Side-chain replacements in a minibinder against a WXG100 family protein

The target is a WXG100 family type VII secretion target from Actinomycetes, possibly a single domain of it.

Target sequence: MTDQVPNPYRAAMTANRGDARPISDDLKTDLNAAVQAMDNGAWQSRVADTFYTELTGHKTTLTTAAEGVMTEFDDAIEGQEPMVDRDAWQVRWRNL

Starting binder sequence: MEEIFNPDTLKELLKILEDTFGNETSKIIELFDILFDDPKDYDDDDYIEGRRMFALYMNTENVDLYILIKKVKKVLKLFDEE

All structures and effects on binding here come from computational prediction, and none has been measured.

The first candidate is K71L, in the binder's second helix, where K71 forms a salt bridge with target E54. The variant's predicted grip on the target is looser than before, and the starting design remains the current lead. No reliable pose emerges, so new contacts are unknown, but leucine cannot pair with a carboxylate, which probably matters here.

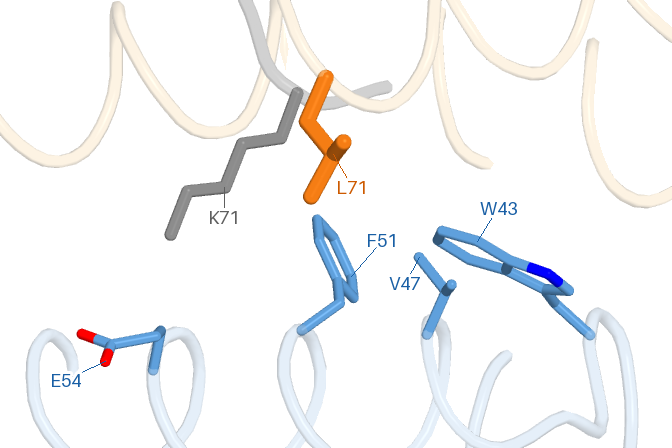
K71L near target F51 and E54, with the old side chain gray, the new one orange and target residues blue. Throughout, dashed lines are the polar contacts of just the one model drawn; a bond that most other predictions lack is treated as absent in the text.

Next come D37E and L65S together. D37, in the loop between the binder's helices, hydrogen-bonds to target N16, lies against W93 and forms a salt bridge with R94; L65 rests on target H58. Given both, the binder is predicted to bind worse, so neither is kept. The pose is again uncertain. Either a longer acid or the loss of a nonpolar side chain could be responsible.

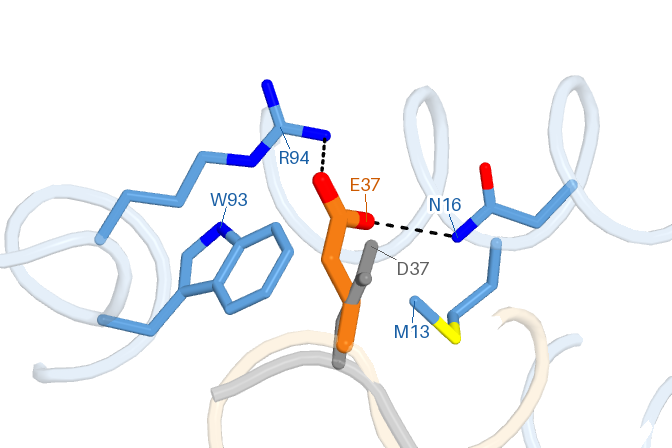
D37E with target N16, W93 and R94.

E61G removes a second-helix side chain that hydrogen-bonds to target H58 and touches T61 and L62. Predicted binding stays where it was, and the current lead stands. Glycine bonds to H58 through its backbone, which may make up for the missing glutamate.

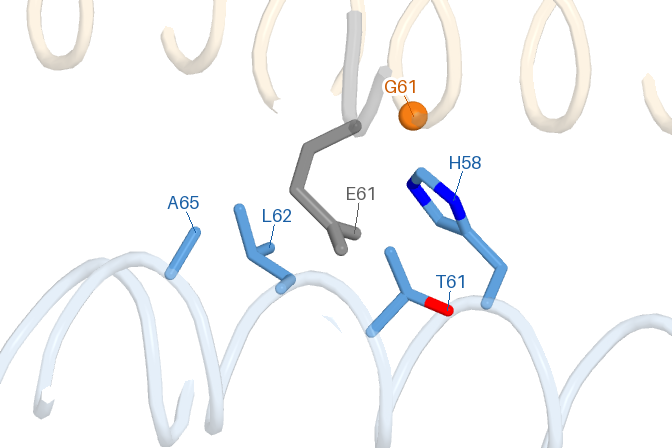
E61G with target H58, T61 and L62.

L31I alters a first-helix residue that sits against target A20 and I23. This variant is expected to bind about as well as the current lead and is set aside. Isoleucine keeps target I23 and trades A20 for V69, suggesting that this nonpolar patch accepts either shape.

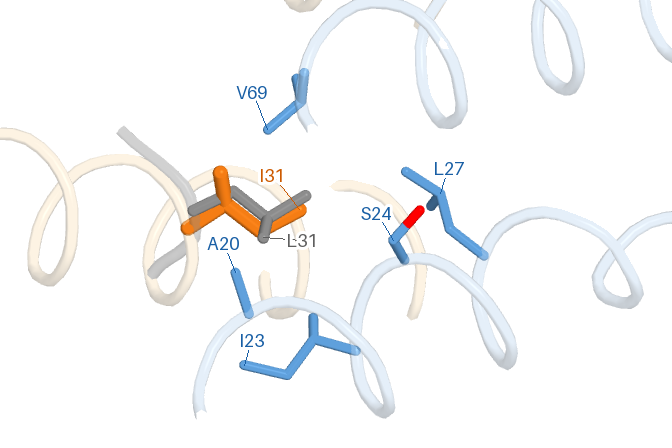
L31I with target A20, I23 and V69.

L13Q changes a first-helix leucine nestled among target A34, M38 and F51. The modelled grip is looser, and the replacement is dropped. There is no dependable pose to inspect, but a polar amide would plausibly lose its bonds to water in this greasy patch and find few substitutes.

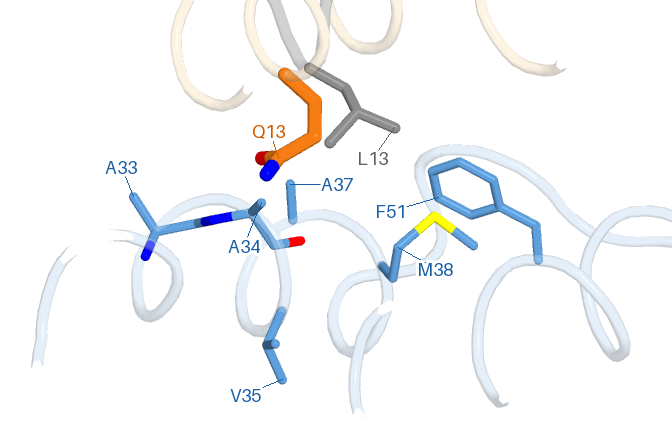
L13Q, overlaid on the earlier pose, with target A34, M38 and F51.

D38G replaces a loop aspartate that only grazes target W93 and R94. With it, the binder is predicted to bind better, and this candidate becomes the current lead. Glycine itself just brushes the target, but binder D37 adds a backbone hydrogen bond to target N16, and binder P39 settles against target M13 and F73. Glycine's backbone freedom may let the loop fit more closely.

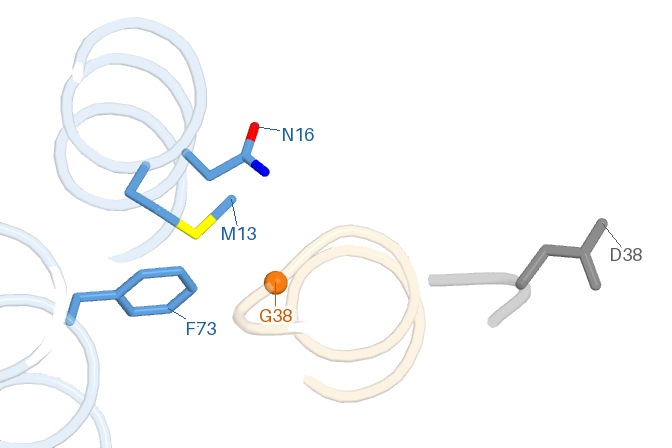
D38G, with the old binder overlaid on the new pose, near target M13, N16 and F73.

K27H and L35M both fall in the first helix. K27 lies along target I23, D26 and L27 and forms a salt bridge with D30, while L35 touches target V69 and F73. Predicted binding improves, and both are carried into the current lead. Histidine keeps the same packing and hydrogen-bonds to target D30, so that salt bridge appears dispensable. Methionine holds only target V69 in this model. The credit cannot be divided between them.

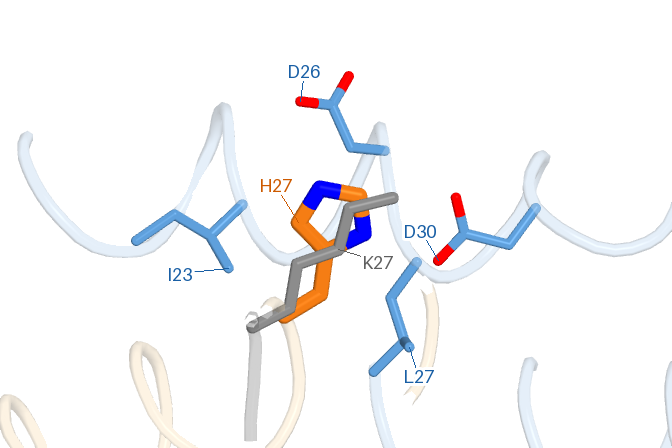
K27H with target I23, D26, L27 and D30.

V72P alters a second-helix valine that meets target W43 and F51. The variant is expected to bind about as well as the current lead and is not adopted. The pose shifts, however, putting the proline against target Y9 and W89. Proline tends to disrupt helices, and a tie in a different pose is weak evidence that the original site tolerates it.

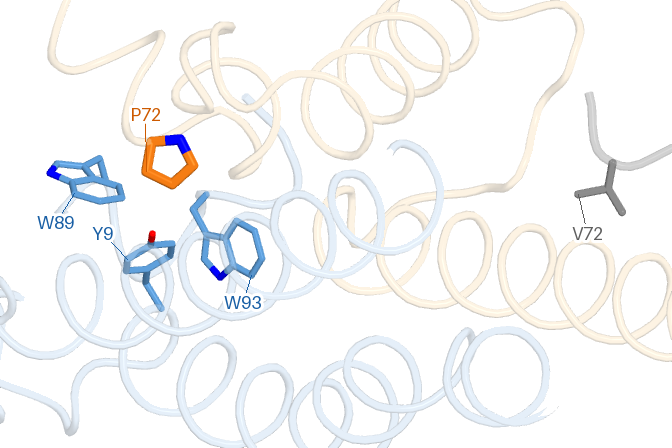
V72P, with the old binder overlaid on the new pose, near target Y9 and W89.

I16A shortens a first-helix residue covering target A33 and A34. The predicted grip is looser, so isoleucine stays. Alanine touches the same pair, but binder L10 loses target W43 and binder L17 loses target F51. Such small target side chains probably need a bulkier partner to seat the helix.

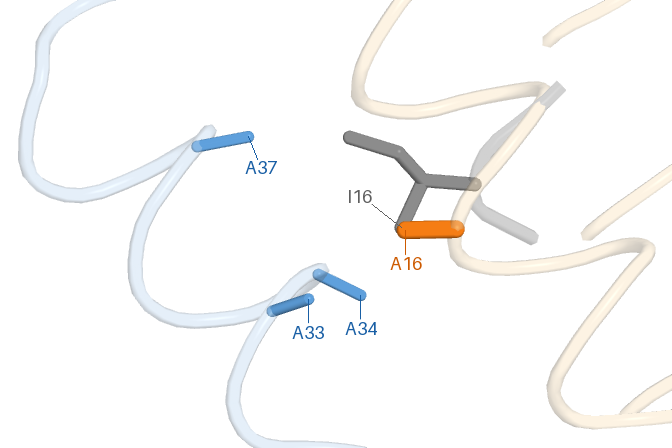
I16A with target A33, A34 and A37.

T9K replaces a first-helix threonine that touches target A42 and hydrogen-bonds to its backbone. Given lysine, the binder is predicted to bind better, and this becomes the current lead. K9 keeps the packing without the hydrogen bond, while binder E3 and I4 regain bonds to target W43 and Q44. Those bonds also return with I16A, so the contacts do not fully explain the gain.

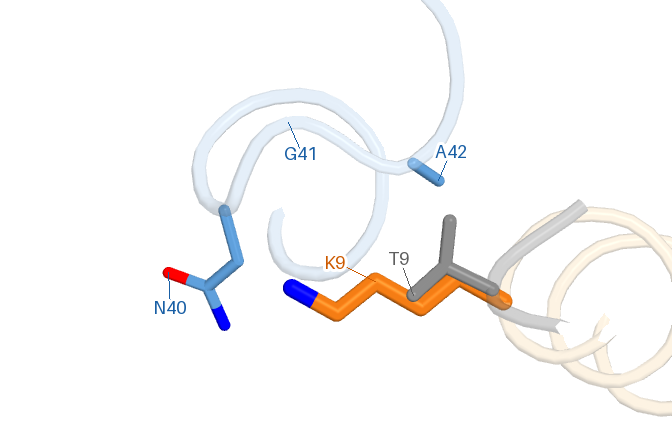
T9K with target N40, G41 and A42.

The next candidate combines I34L and M58V. I34, late in the first helix, fits among target N16, D19, A20 and F73; M58, in the second, touches target L62 and A65. Predicted binding gets much worse, and both are discarded. Leucine makes a backbone hydrogen bond to target N16 but loses F73, and the shorter valine has no lasting target contact. Either loss could matter.

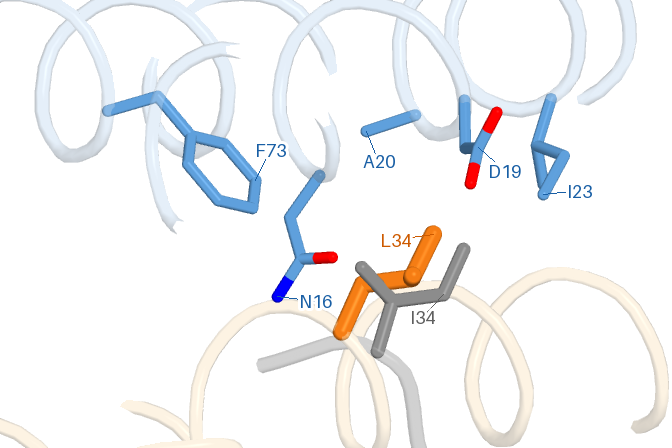
I34L, from the paired candidate, with target N16, D19, A20 and F73.

I34L now comes alone, at the same site beside target N16, D19, A20 and F73. It is predicted to bind far less avidly than the current lead, which stands. Contact with target F73 again disappears, as does binder D37's backbone bond to target N16. Leucine is as large and as nonpolar as isoleucine, so shape is the probable cause. This replacement suffices for a large drop, leaving the effect of M58V unknown.

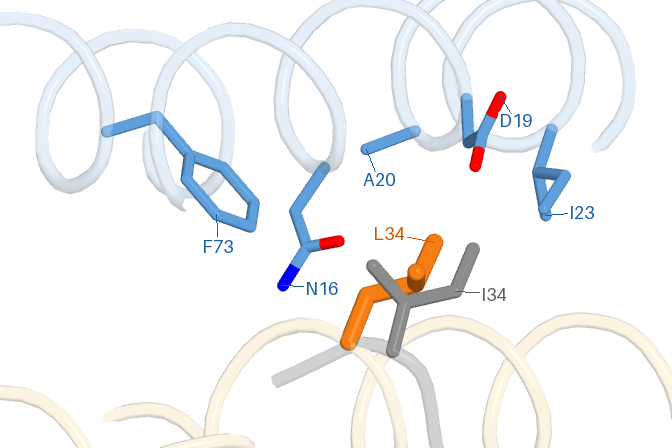
I34L alone with target N16, D19, A20 and F73.

N23D changes a first-helix asparagine that scarcely reaches target D30. The predicted grip is no tighter or looser, and asparagine is retained. The new carboxylate lies near the like charge of target D30, but water may screen the repulsion at this edge of the interface.

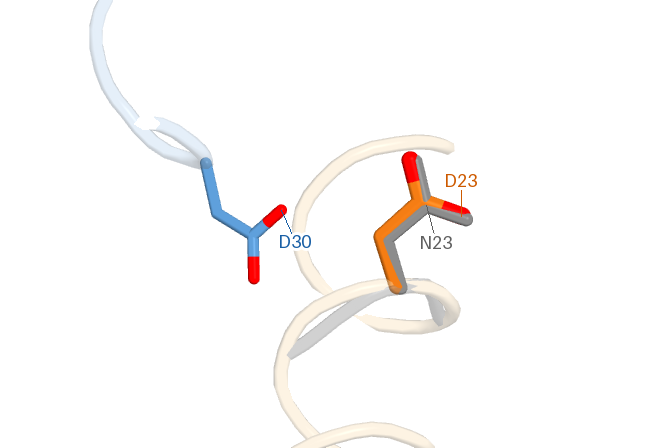
N23D with target D30.

D8K reverses a charge early in the first helix, where D8 has no stable target contact. With it, the binder is expected to bind no differently, so the current lead is unchanged. Lysine also stays clear of the target, presumably too distant for its charge to matter.

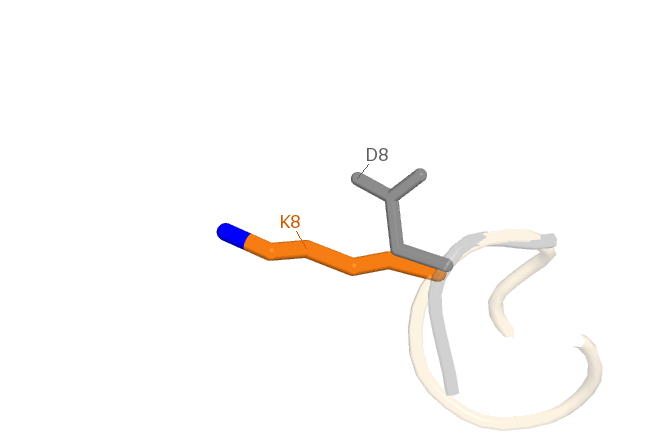
D8K, with no target residue near enough to draw.

L17I is paired with D37S. L17, in the first helix, touches target A34 and F51; D37 bonds to target N16 through backbone and side chain, touches W93 and pairs with R94. Predicted binding falls sharply, and neither is kept. Isoleucine holds only target F51, and serine keeps just a hydrogen bond to target N16. Losing the salt bridge is a plausible cause, though L17I may contribute.

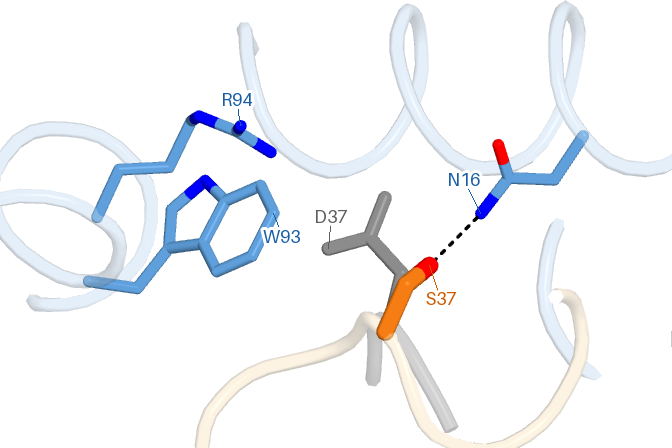
D37S with target N16, W93 and R94.

E24Y and L68V alter one residue in each helix. E24 hydrogen-bonds to target H58 and touches L62, while L68 lies against target F51, E54 and L55. The variant is expected to bind much less avidly, and the current lead stands. Tyrosine touches target L27 and L62 but gives up the H58 bond. Valine meets target W43 and F51 but no longer reaches E54 or L55. Either change could loosen the fit.

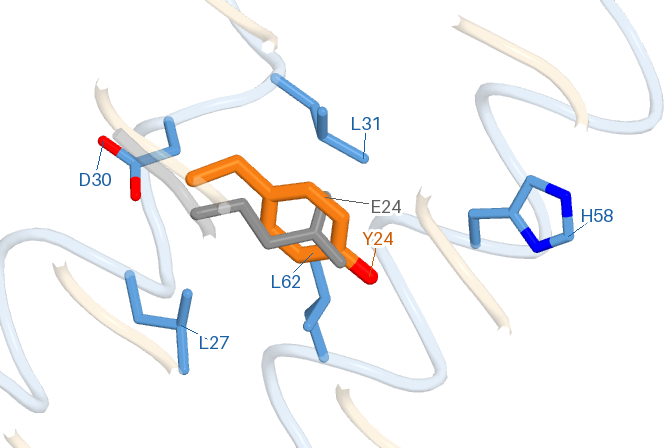
E24Y with target L27, H58 and L62.

Next are I4L and E24D. I4, in the binder's N-terminal loop, rests on target Q44 and shares a backbone hydrogen bond with it; E24 reaches target H58 and L62. The modelled grip is far looser, and both are dropped. Leucine preserves the Q44 contacts, whereas aspartate loses both partners and sits near the negative charge of target D30. E24D is the likelier cause, since it loses the H58 bond just as tyrosine does, but it is not tested alone.

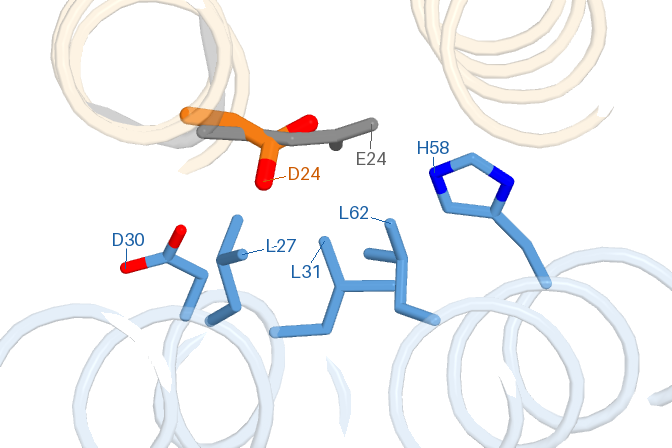
E24D with target D30, H58 and L62.

F54W enlarges a second-helix ring that covers target A65 and V69. Given tryptophan, the binder is predicted to bind worse, so phenylalanine stays. The new ring touches only target V69, and binder D37 loses a hydrogen bond to target N16. The extra bulk may nudge the binder out of position.

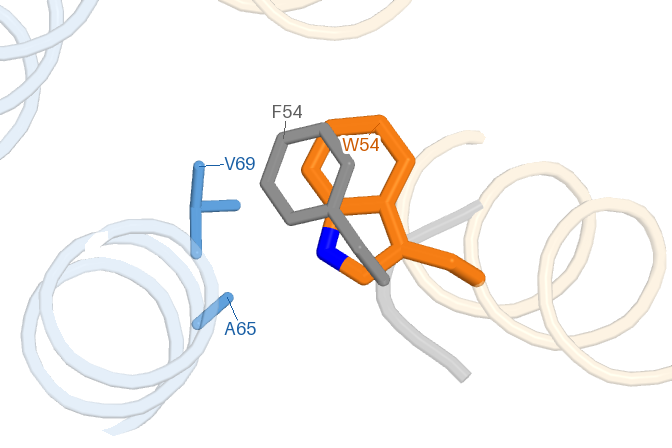
F54W with target A65 and V69.

I34T comes with V72Y. I34 contacts target N16, D19, A20 and F73, and V72 contacts target W43 and F51. Predicted binding gets much worse, and neither is adopted. Threonine keeps target D19 and A20 and bonds to N16 through its backbone but, like leucine, misses F73. Tyrosine adds target V47, while binder L10 loses target W43. The smaller, polar residue at binder position 34 is a reasonable suspect, though crowding by tyrosine is also possible.

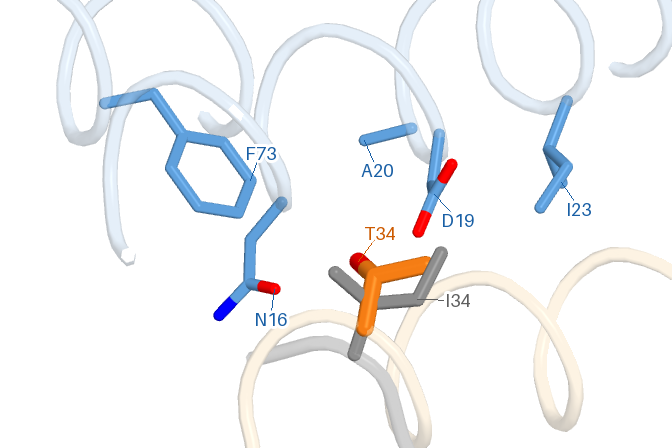
I34T with target N16, D19, A20 and F73.

The best design overall carries T9K, K27H, L35M and D38G. It is predicted to bind far better than the start, with a confidently modelled interface.

Final binder sequence: MEEIFNPDKLKELLKILEDTFGNETSHIIELFDIMFDGPKDYDDDDYIEGRRMFALYMNTENVDLYILIKKVKKVLKLFDEE

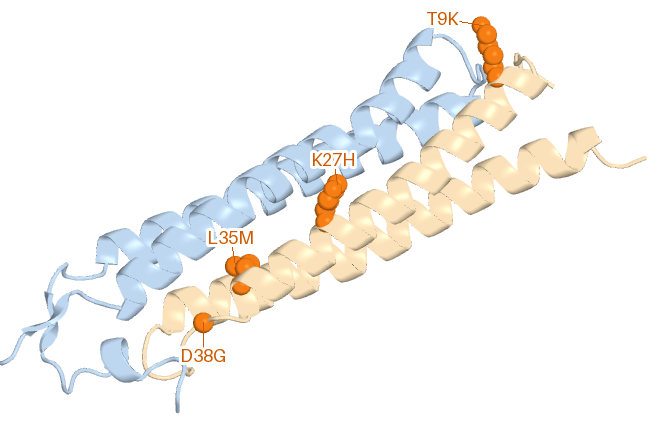
The final complex, with the target pale blue, the binder pale orange and side chains that differ from the start as orange spheres.

Against this target, the predictions favor two helices presenting well-fitted nonpolar side chains. On the binder, that means leucine at 13 against target A34 and M38, isoleucine at 16 over target A33 and A34, phenylalanine at 54 over target A65 and V69, and especially isoleucine at 34 reaching target F73. Binder position 31 accepts leucine or isoleucine.

Among polar contacts, they favor binder K71 paired with target E54 and, on the evidence of paired replacements only, binder D37 at target N16 and R94 and binder E24 at target H58. They also favor glycine at binder position 38, lysine at 9, and histidine at 27 together with methionine at 35. The replacements tried at 8, 23 and 61 make little predicted difference.

The predictions argue against polarity at binder position 13, a small side chain at 16, extra bulk at 54 and loss of the charge at 71. Even swaps that look conservative deserve caution: leucine at 34 alone, and aspartate at 24 in a pair, both come with large predicted losses.